User: The target is a heavy-metal chelation domain-containing protein from Pyrodictiaceae.

Target sequence: MGEKDYWLRLARALRSELDSSLRSWAGLPVVDYFIGFQYAYVQLEGGWCGVAAAPYWSGRRHEPLAEALEDATPRMLARLVEKTANSLAASLALAAVNAATNAWIECTTEPGIEFGLDALDLVKSGSGTVILVGYMAPIARKLRKMGYKVYVTELERRLVAKASIDGFPVIGGLELEHVAANADMFVVSGAALIDPPSLFPLLESARSAEIVLVGASSSFHPRIAWRLSASIVAGIYIDRTVCSYVRRAVAQGGGPYMVERSWGVRLVKWAAARQS

Starting minibinder: MSPELRAVLDEYAREFAALFRRHNRKARRAGRPFDNAAFIEEYLDLVTRQYRRAKAAQKRNGDGDELDEIIDLLFP

Computed backbone of the complex, before any changes:
Amino acid sequence: MGEKDYWLRLARALRSELDSSLRSWAGLPVVDYFIGFQYAYVQLEGGWCGVAAAPYWSGRRHEPLAEALEDATPRMLARLVEKTANSLAASLALAAVNAATNAWIECTTEPGIEFGLDALDLVKSGSGTVILVGYMAPIARKLRKMGYKVYVTELERRLVAKASIDGFPVIGGLELEHVAANADMFVVSGAALIDPPSLFPLLESARSAEIVLVGASSSFHPRIAWRLSASIVAGIYIDRTVCSYVRRAVAQGGGPYMVERSWGVRLVKWAAARQS
Amino acid sequence: MSPELRAVLDEYAREFAALFRRHNRKARRAGRPFDNAAFIEEYLDLVTRQYRRAKAAQKRNGDGDELDEIIDLLFP
């Protein structure tokens, strides 16, 4: 209904799993955080860390949080998303939930995720029209190589320019509404979650399409992705022993994958498909 | 990688660092936190220009698609 309902939808998806699958880590204090150029970083007591897109990429002017973060927990940050309707709160909440998810992966013998896979490896054979929500150049190139007709929707001017330079059509307005009604699949950057009012109305228009959620920002428990109407989710696992490298990469303006090139530290990709 | 692509990436790195240092000095002189929003506004032109140059250099010199990952990493 109103814009606040979309922030509530994100907050509920996160909190529902923080009160269930992630309960053991939902109350751990944030012991470190950093808002970098590309990513926000959160570390929880126990050493687990997570990242999510920095709020600057939402296309909104963000406001400072009024609350001190010294005693924040993943559960409290998820509530803050609803309370403030703020992309900075969403960035921190997602990073914290991703940290809690990494703890869950470490502590669960068979978590039901598939390590070493790209999200698109789980896509059933098919062709047709795909809407890429949030321009991700590697994903766009792979979709095109697979034979899809790829349309991009992107609100950030820098990424619109990159998509155009790379030869991908960027659509909006009535054209987006028309293409979305007939799309076979949406591939959604987890970064788009930091701006629920821009994302969720679009996904609601795609009731018949498969929804694939990908990226470091969506590195959370797969049930969160299912609550957000995705059938496939992919993210990264960050071993807590390498969190200092990830923090350093974020502080230097990079993303988590920078650790591989800078220090030879490997992060593990994973994906999951919703059981039918 | 070709010398031309390397030169573009090196120039981008220098310009990014200079922009970052300029904004850091501005914040320090004002006694205020680093203004990420203002930084991003100036960065938009820089990143778009240098990304175009990097992709063009890649094509002109026959630098392979395997360099796409490196370029993607440097141009968020």
């Amino acid at each position: 209904m109103g814009e606040k309902d979309y922030w509530l939808r994100l907050a509920r998806a996160l909190r529902s799993e923080l009160d269930s699958s992630l309960r053991s880590w939902a109350g751990l204090p944030v012991v470190d955080y950093f808002i970098g150029f590309q990513y926000a970083y959160v570390q929880l007591e126990g050493g687990w860390c997570g990242v999510a897109a920095a709020p600057y990429w939402s296309g909104r002017r963000h406001e400072p949080l009024a609350e001190a973060l010294e005693d924040a927990t993943p559960r409290m940050l998820a509530r803050l998303v609803e309370k403030t309707a703020n992309s900075l709160a969403a960035s921190l909440a997602l990073a914290a939930v991703n940290a809690a998810t990494n703890a869950w992966i470490e502590c669960t013998t068979e978590p039901g995720i598939e390590f070493g896979l790209d999200a698109l490896d789980l896509v059933k054979s098919g062709s047709g029209t795909v809407i890429l929500v949030g321009y991700m150049a590697p994903i766009a190139r792979k979709l095109r190589k697979m034979g899809y007709k790829v349309y991009v929707t992107e609100l950030e001017r820098r990424l619109v320019a990159k998509a155009s330079i790379d030869g991908f059509p960027v659509i909006g307005g009535l054209e987006l509404e028309h293409v979305a009604a007939n799309a076979d699949m949406f591939v959604v950057s987890g970064a788009a979650l930091i701006d629920p009012p821009s994302l969720f109305p679009l996904l609601e228009s795609a009731r018949s399409a498969e929804i694939v959620l990908v990226g470091a920002s969506s590195s959370f428990h797969p049930r969160i992705a299912w609550r957000l109407s995705a059938s496939i989710v992919a993210g990264i696992y960050i071993d807590r022993t390498v969190c200092s490298y990830v923090r350093r990469a974020v502080a230097q303006g990079g993303g988590p994958y920078m650790v591989e090139r800078s220090w030879g530290v490997r992060l593990v990709k994973w994906a999951a498909a919703r059981q039918s | 990688m070709s010398p031309e692509l390397r030169a573009v990436l090196d120039e981008y790195a220098r310009e990014f660092a200079a922009l970052f240092r300029r904004h850091n000095r501005k914040a320090r002189r004002a006694g205020r936190p680093f203004d990420n929003a203002a930084f991003i506004e100036e960065y938009l032109d820089l990143v778009t220009r240098q990304y175009r140059r990097a992709k063009a250099a890649q094509k002109r010199n026959g630098d392979g698609d395997e360099l796409d990952e490196i370029i993607d990493l440097l141009f968020p």

Reply: All structures and outcomes here are computed predictions, plausible but untested by experiment.

User: How would N36L change the binder's engagement with the target?

Reply: It strengthens predicted engagement. Binder position 36, in helix 2, rests against the target's Y56 with either side chain. Nonpolar leucine probably suits that aromatic ring better than asparagine's polar amide does. N36L joins the baseline.

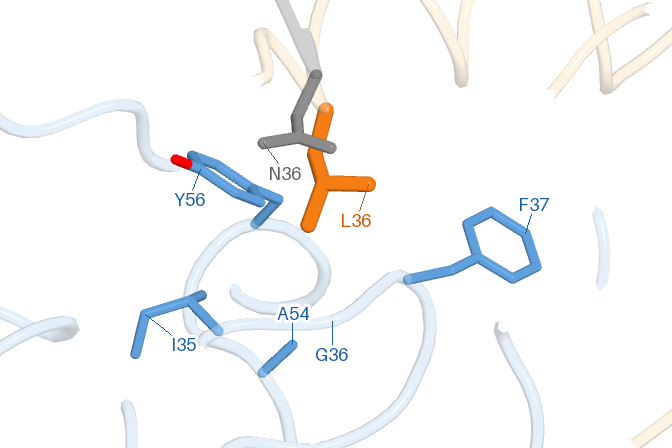
N36L, with the old side chain in gray, the new one in orange, and target residues including F37 and Y56 in blue. In every panel, a dashed line is a polar contact in that particular model; only those that persist from model to model count as bonds in the text.

User: Would the D72K variant bind the target weaker than the baseline, or stronger?

Reply: Far weaker, by prediction. D72, in binder helix 3, lies against the target's P138 and forms a salt bridge with its R141. The variant cannot be placed reliably, so its contacts are unknown, but lysine presumably turns that attraction into repulsion. D72 stays.

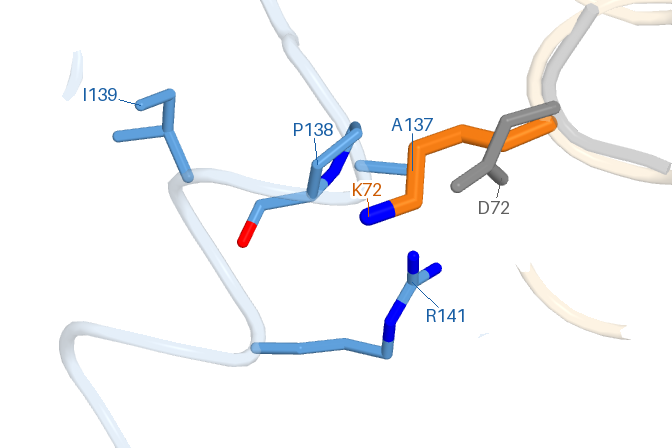
D72K laid onto the baseline's pose, beside target P138 and R141.

User: Does F20Y+E41Y improve binding?

Reply: No, it makes predicted binding worse. Binder position 20, in helix 1, has no consistent target contact before or after, and position 41, in helix 2, loses only a faint touch on the target's R157. These contacts explain little, and neither mutation can be blamed alone. Both are dropped.

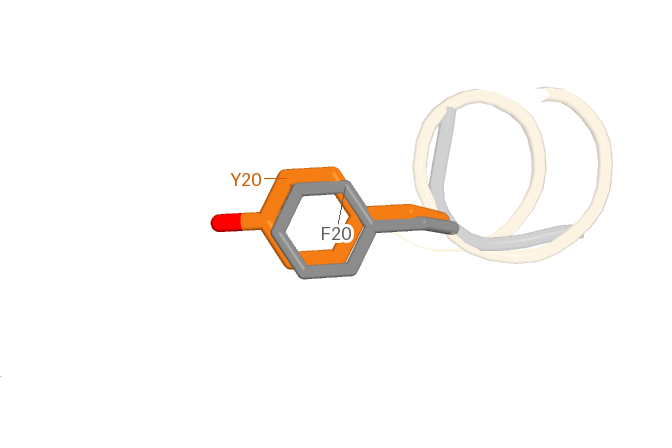
F20Y, with the old binder laid onto the new pose and no target residue close enough to draw.

User: What happens to binding if we go with I40A?

Reply: Nothing really; predicted binding is roughly unchanged. The binder's I40 only grazes the target's F37, Y56 and W57, and alanine still brushes W57, so the larger side chain seems dispensable. Binder T48 also loses contact with target A161. The baseline stands.

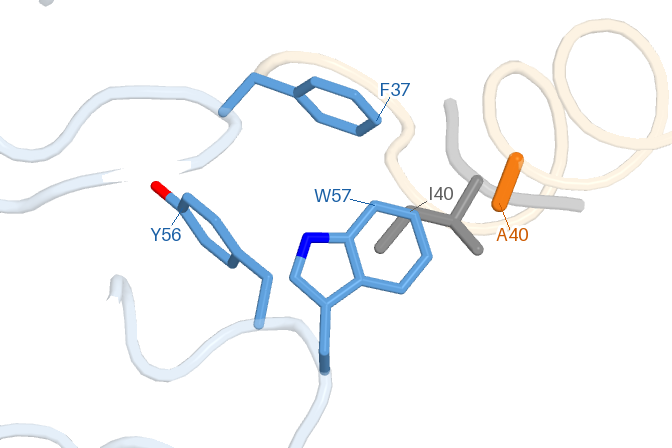
I40A near target F37, Y56 and W57.

User: Say whether L44D hurts or helps binding.

Reply: It is predicted to help. L44, in binder helix 2, lies against the target's R157 and R158. Aspartate keeps both contacts and adds a salt bridge to R157. That arginine also gains a salt bridge from binder D45 and a backbone hydrogen bond from binder E41. Negative charge appears to suit this basic patch, and L44D is carried forward.

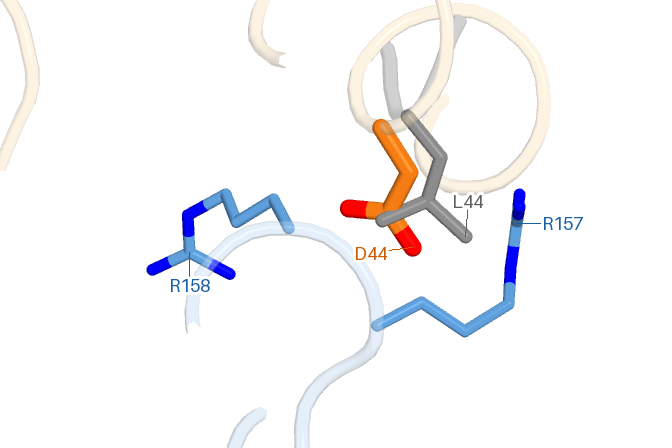
L44D beside target R157 and R158.

User: Real talk, is L73R bad news for binding?

Reply: Yes, modelled binding suffers. L73, in binder helix 3, nestles against the target's Y257, M258 and R261, whereas arginine only skims E260 and R261. Lost nonpolar packing and a positive charge near R261 are plausible causes. Elsewhere, binder I40 meets target F37, and binder Y43 leaves target W57. L73 stays.

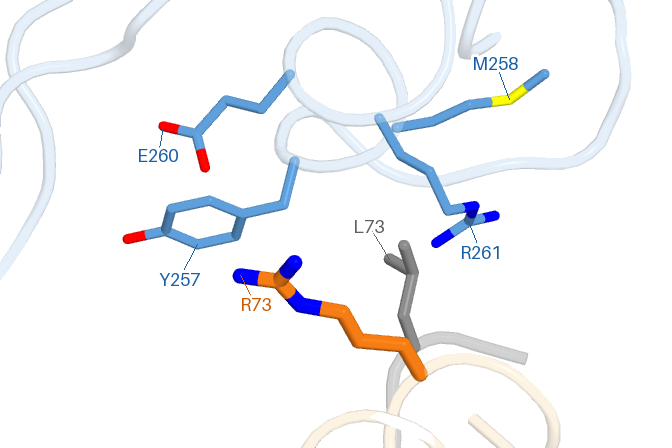
L73R with target Y257, M258, E260 and R261.

User: How would F75Q change engagement?

Reply: It leaves predicted engagement about the same. F75, in the binder's tail, makes a backbone hydrogen bond to target K162, while glutamine merely brushes target Q38 and R158. Other contacts shift, perhaps offsetting each other: binder D44 and E69 gain salt bridges to target R158 and K269, for example, while binder D72 loses its bridge to target R141. The mutation is not kept.

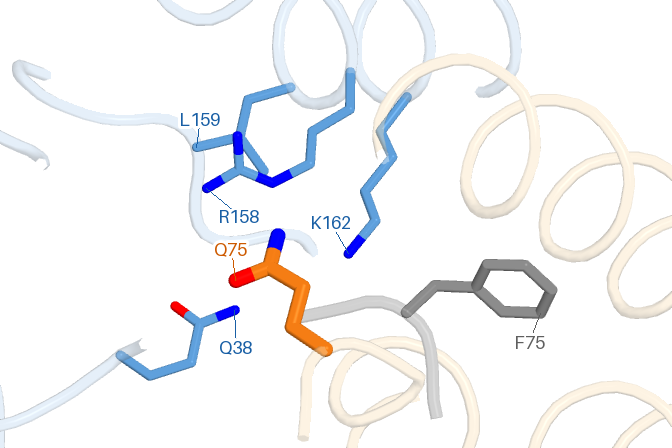
F75Q near target Q38, R158 and K162.

User: Would Y43V+D44S bind weaker than the baseline, or stronger?

Reply: Probably neither; the predictions are roughly equal. Binder Y43 touches the target's F37, W57 and R158, and valine retains only F37. Serine stays against target R157 and R158 without aspartate's salt bridge, but binder E41 now pairs with R157, which may compensate. The baseline keeps Y43 and D44.

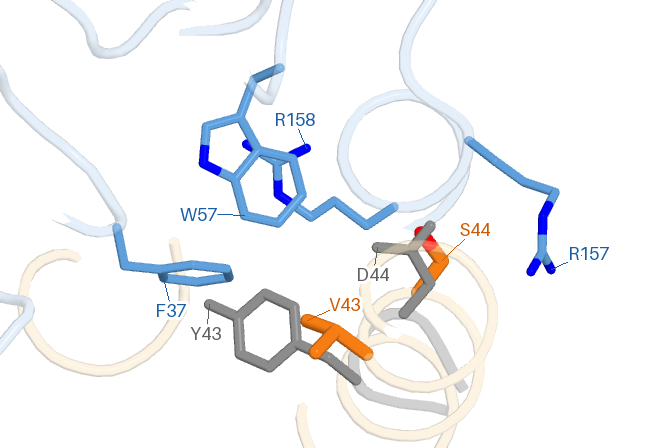
Y43V+D44S with target F37, W57, R157 and R158.

User: Does F20R+I40A improve binding?

Reply: No, predicted binding is far worse. Binder position 20, previously unengaged, now touches target Q252 and hydrogen-bonds to the backbone of target A251. Binder position 40 shifts from target W57 to Y56, binder Y43 also loses W57, and binder D44 trades its salt bridge with target R157 for one with R158. I40A alone is neutral on an earlier baseline, so suspicion falls on F20R or the combination. Neither is kept.

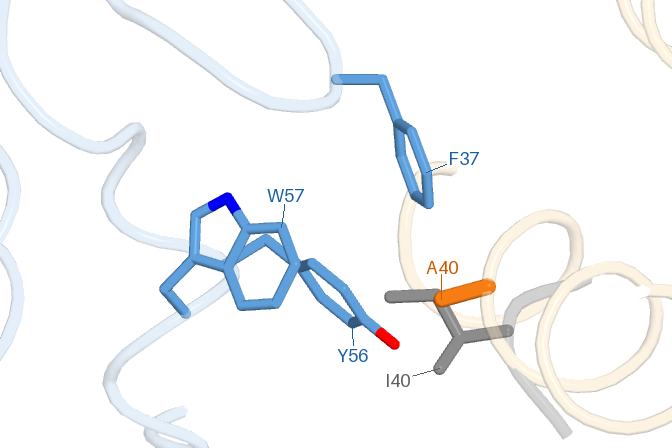
I40A in the F20R+I40A variant, near target F37, Y56 and W57.

User: What happens to binding with T48I?

Reply: It is expected to improve. T48, in binder helix 2, touches only the target's A161, while isoleucine also reaches R157 and R158. It probably fits better against the alanine and the nonpolar stems of those arginines. Target R158 also gains a salt bridge from binder D44 and loses a backbone hydrogen bond from binder P76. T48I enters the baseline.

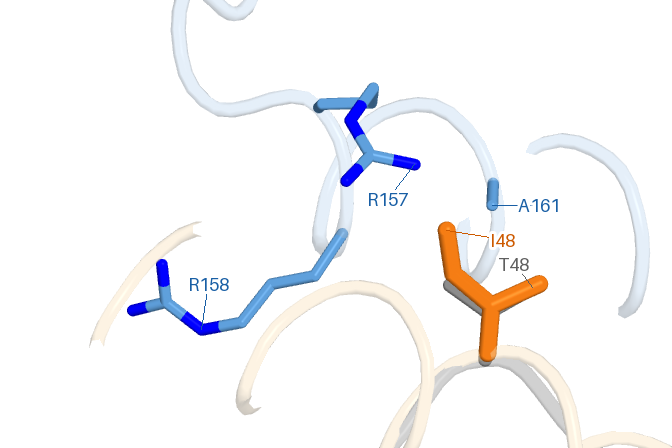
T48I beside target R157, R158 and A161.

User: Say whether E41L hurts or helps.

Reply: Neither, in the predictions. Binder position 41 hydrogen-bonds to the target's R157 through its backbone, which leucine does too. That may be why the side chain matters little here. E41 remains.

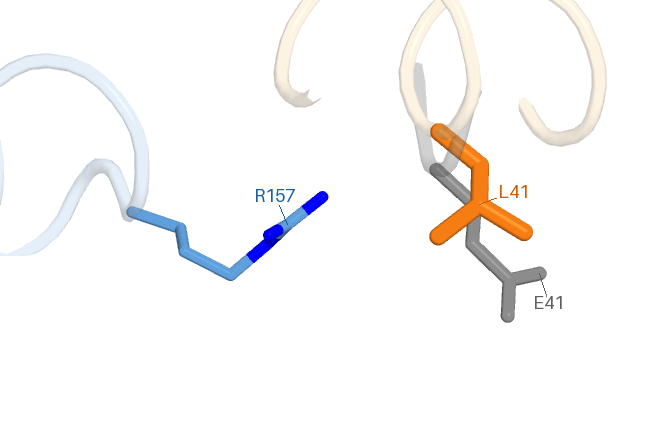
E41L next to target R157.

User: Real talk, is L36N bad news for binding?

Reply: Yes, predicted binding suffers. Both side chains touch the target's Y56, but with asparagine restored, binder I70 and L73 lose contact with target R261 and M258, respectively. The reversal supports a nonpolar partner for Y56, and L36 stays.

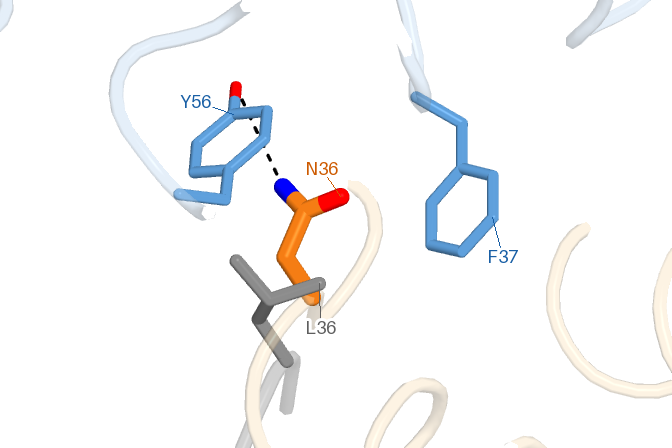
L36N beside target F37 and Y56.

User: How would Y51E change engagement?

Reply: It greatly weakens predicted engagement. Y51, in binder helix 2, lies against the target's K162, I165 and D166 and hydrogen-bonds to D166. No trustworthy arrangement emerges for the variant. Glutamate likely gives up the ring's broad packing and brings a negative charge toward D166. Y51 is retained.

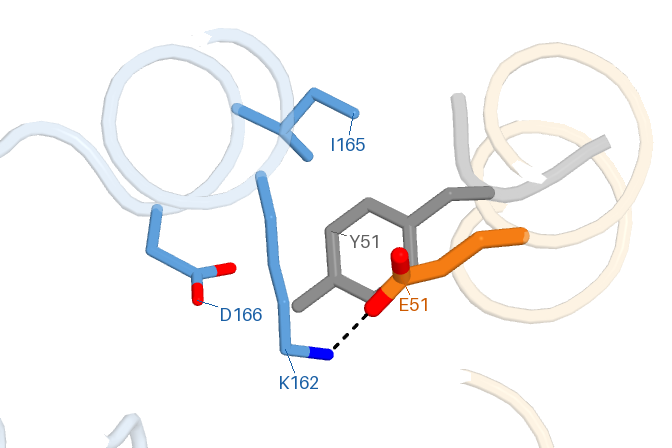
Y51E with target K162, I165 and D166.

User: Would D45E bind weaker than the baseline, or stronger?

Reply: Probably neither; computed binding is about equal. Either acid at binder position 45 forms a salt bridge with the target's R157, suggesting that the exact length is unimportant. The baseline keeps D45.

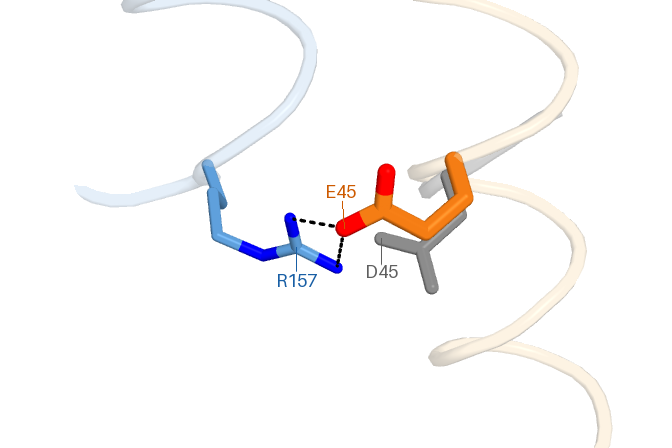
D45E beside target R157.

User: Does I40G+L74Y improve binding?

Reply: Yes, predicted binding improves. Binder I40 rests on the target's W57, whereas glycine only grazes its F37. In binder helix 3, L74 has no lasting target contact, but tyrosine settles against target R261. Binder I70 and L73 let go of R261, and L73 also leaves target M258. In helix 1, binder F16 meets target G253, and binder F20 meets target Q252 and G253. The binder may be seating itself differently, though neither mutation can be credited alone. Both are kept.

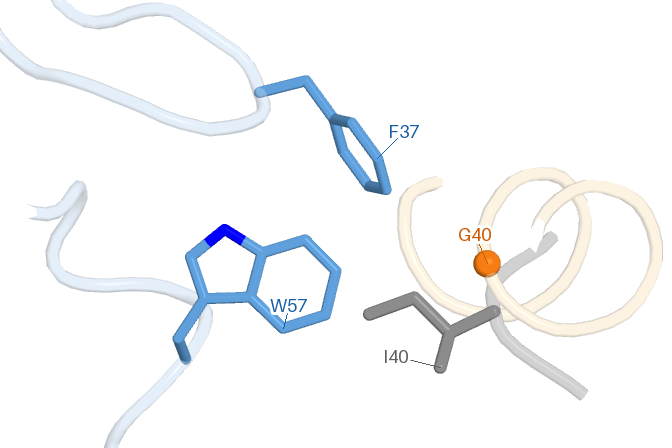
I40G near target F37 and W57.

User: Which design ranks best overall?

Reply: The one carrying N36L+I40G+L44D+T48I+L74Y. It ranks far above the start, and its interface is predicted with confidence.

Its sequence: MSPELRAVLDEYAREFAALFRRHNRKARRAGRPFDLAAFGEEYDDLVIRQYRRAKAAQKRNGDGDELDEIIDLYFP

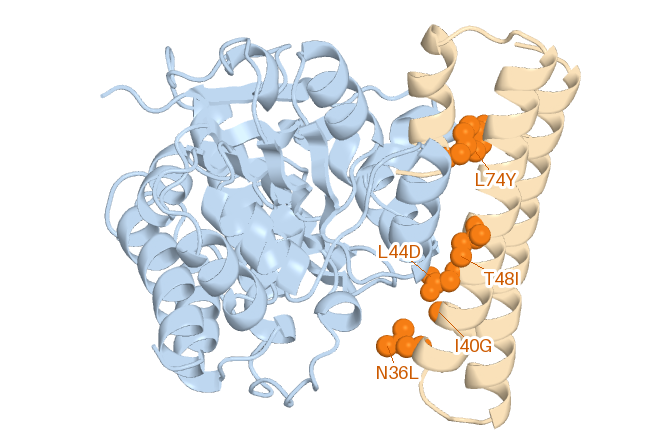
The whole final complex, with the target in pale blue, the binder in pale orange, and side chains that differ from the start as orange spheres.

User: What does this target want from a binder?

Reply: The predictions favor a helix 2 that combines nonpolar packing with acidic side chains. That means leucine at 36 against target Y56, isoleucine at 48 against target R157, R158 and A161, and tyrosine at 51 against target K162, I165 and D166. Acids around binder positions 44 and 45 complement the two target arginines, with some freedom in which residue supplies the salt bridge.

In binder helix 3, they favor aspartate at 72 facing target R141, and leucine over arginine at 73. Tyrosine at 74, against target R261, is supported only together with glycine at 40.

The binder tolerates I40A, E41L, D45E, F75Q and Y43V+D44S without predicted gain. The changes to avoid most are a positive charge at 72, an acid at 51 and F20R+I40A, followed by asparagine at 36, arginine at 73 and F20Y+E41Y. Keeping the binder's F20 is prudent, since both variants that replace it fare worse, although each carries a second mutation.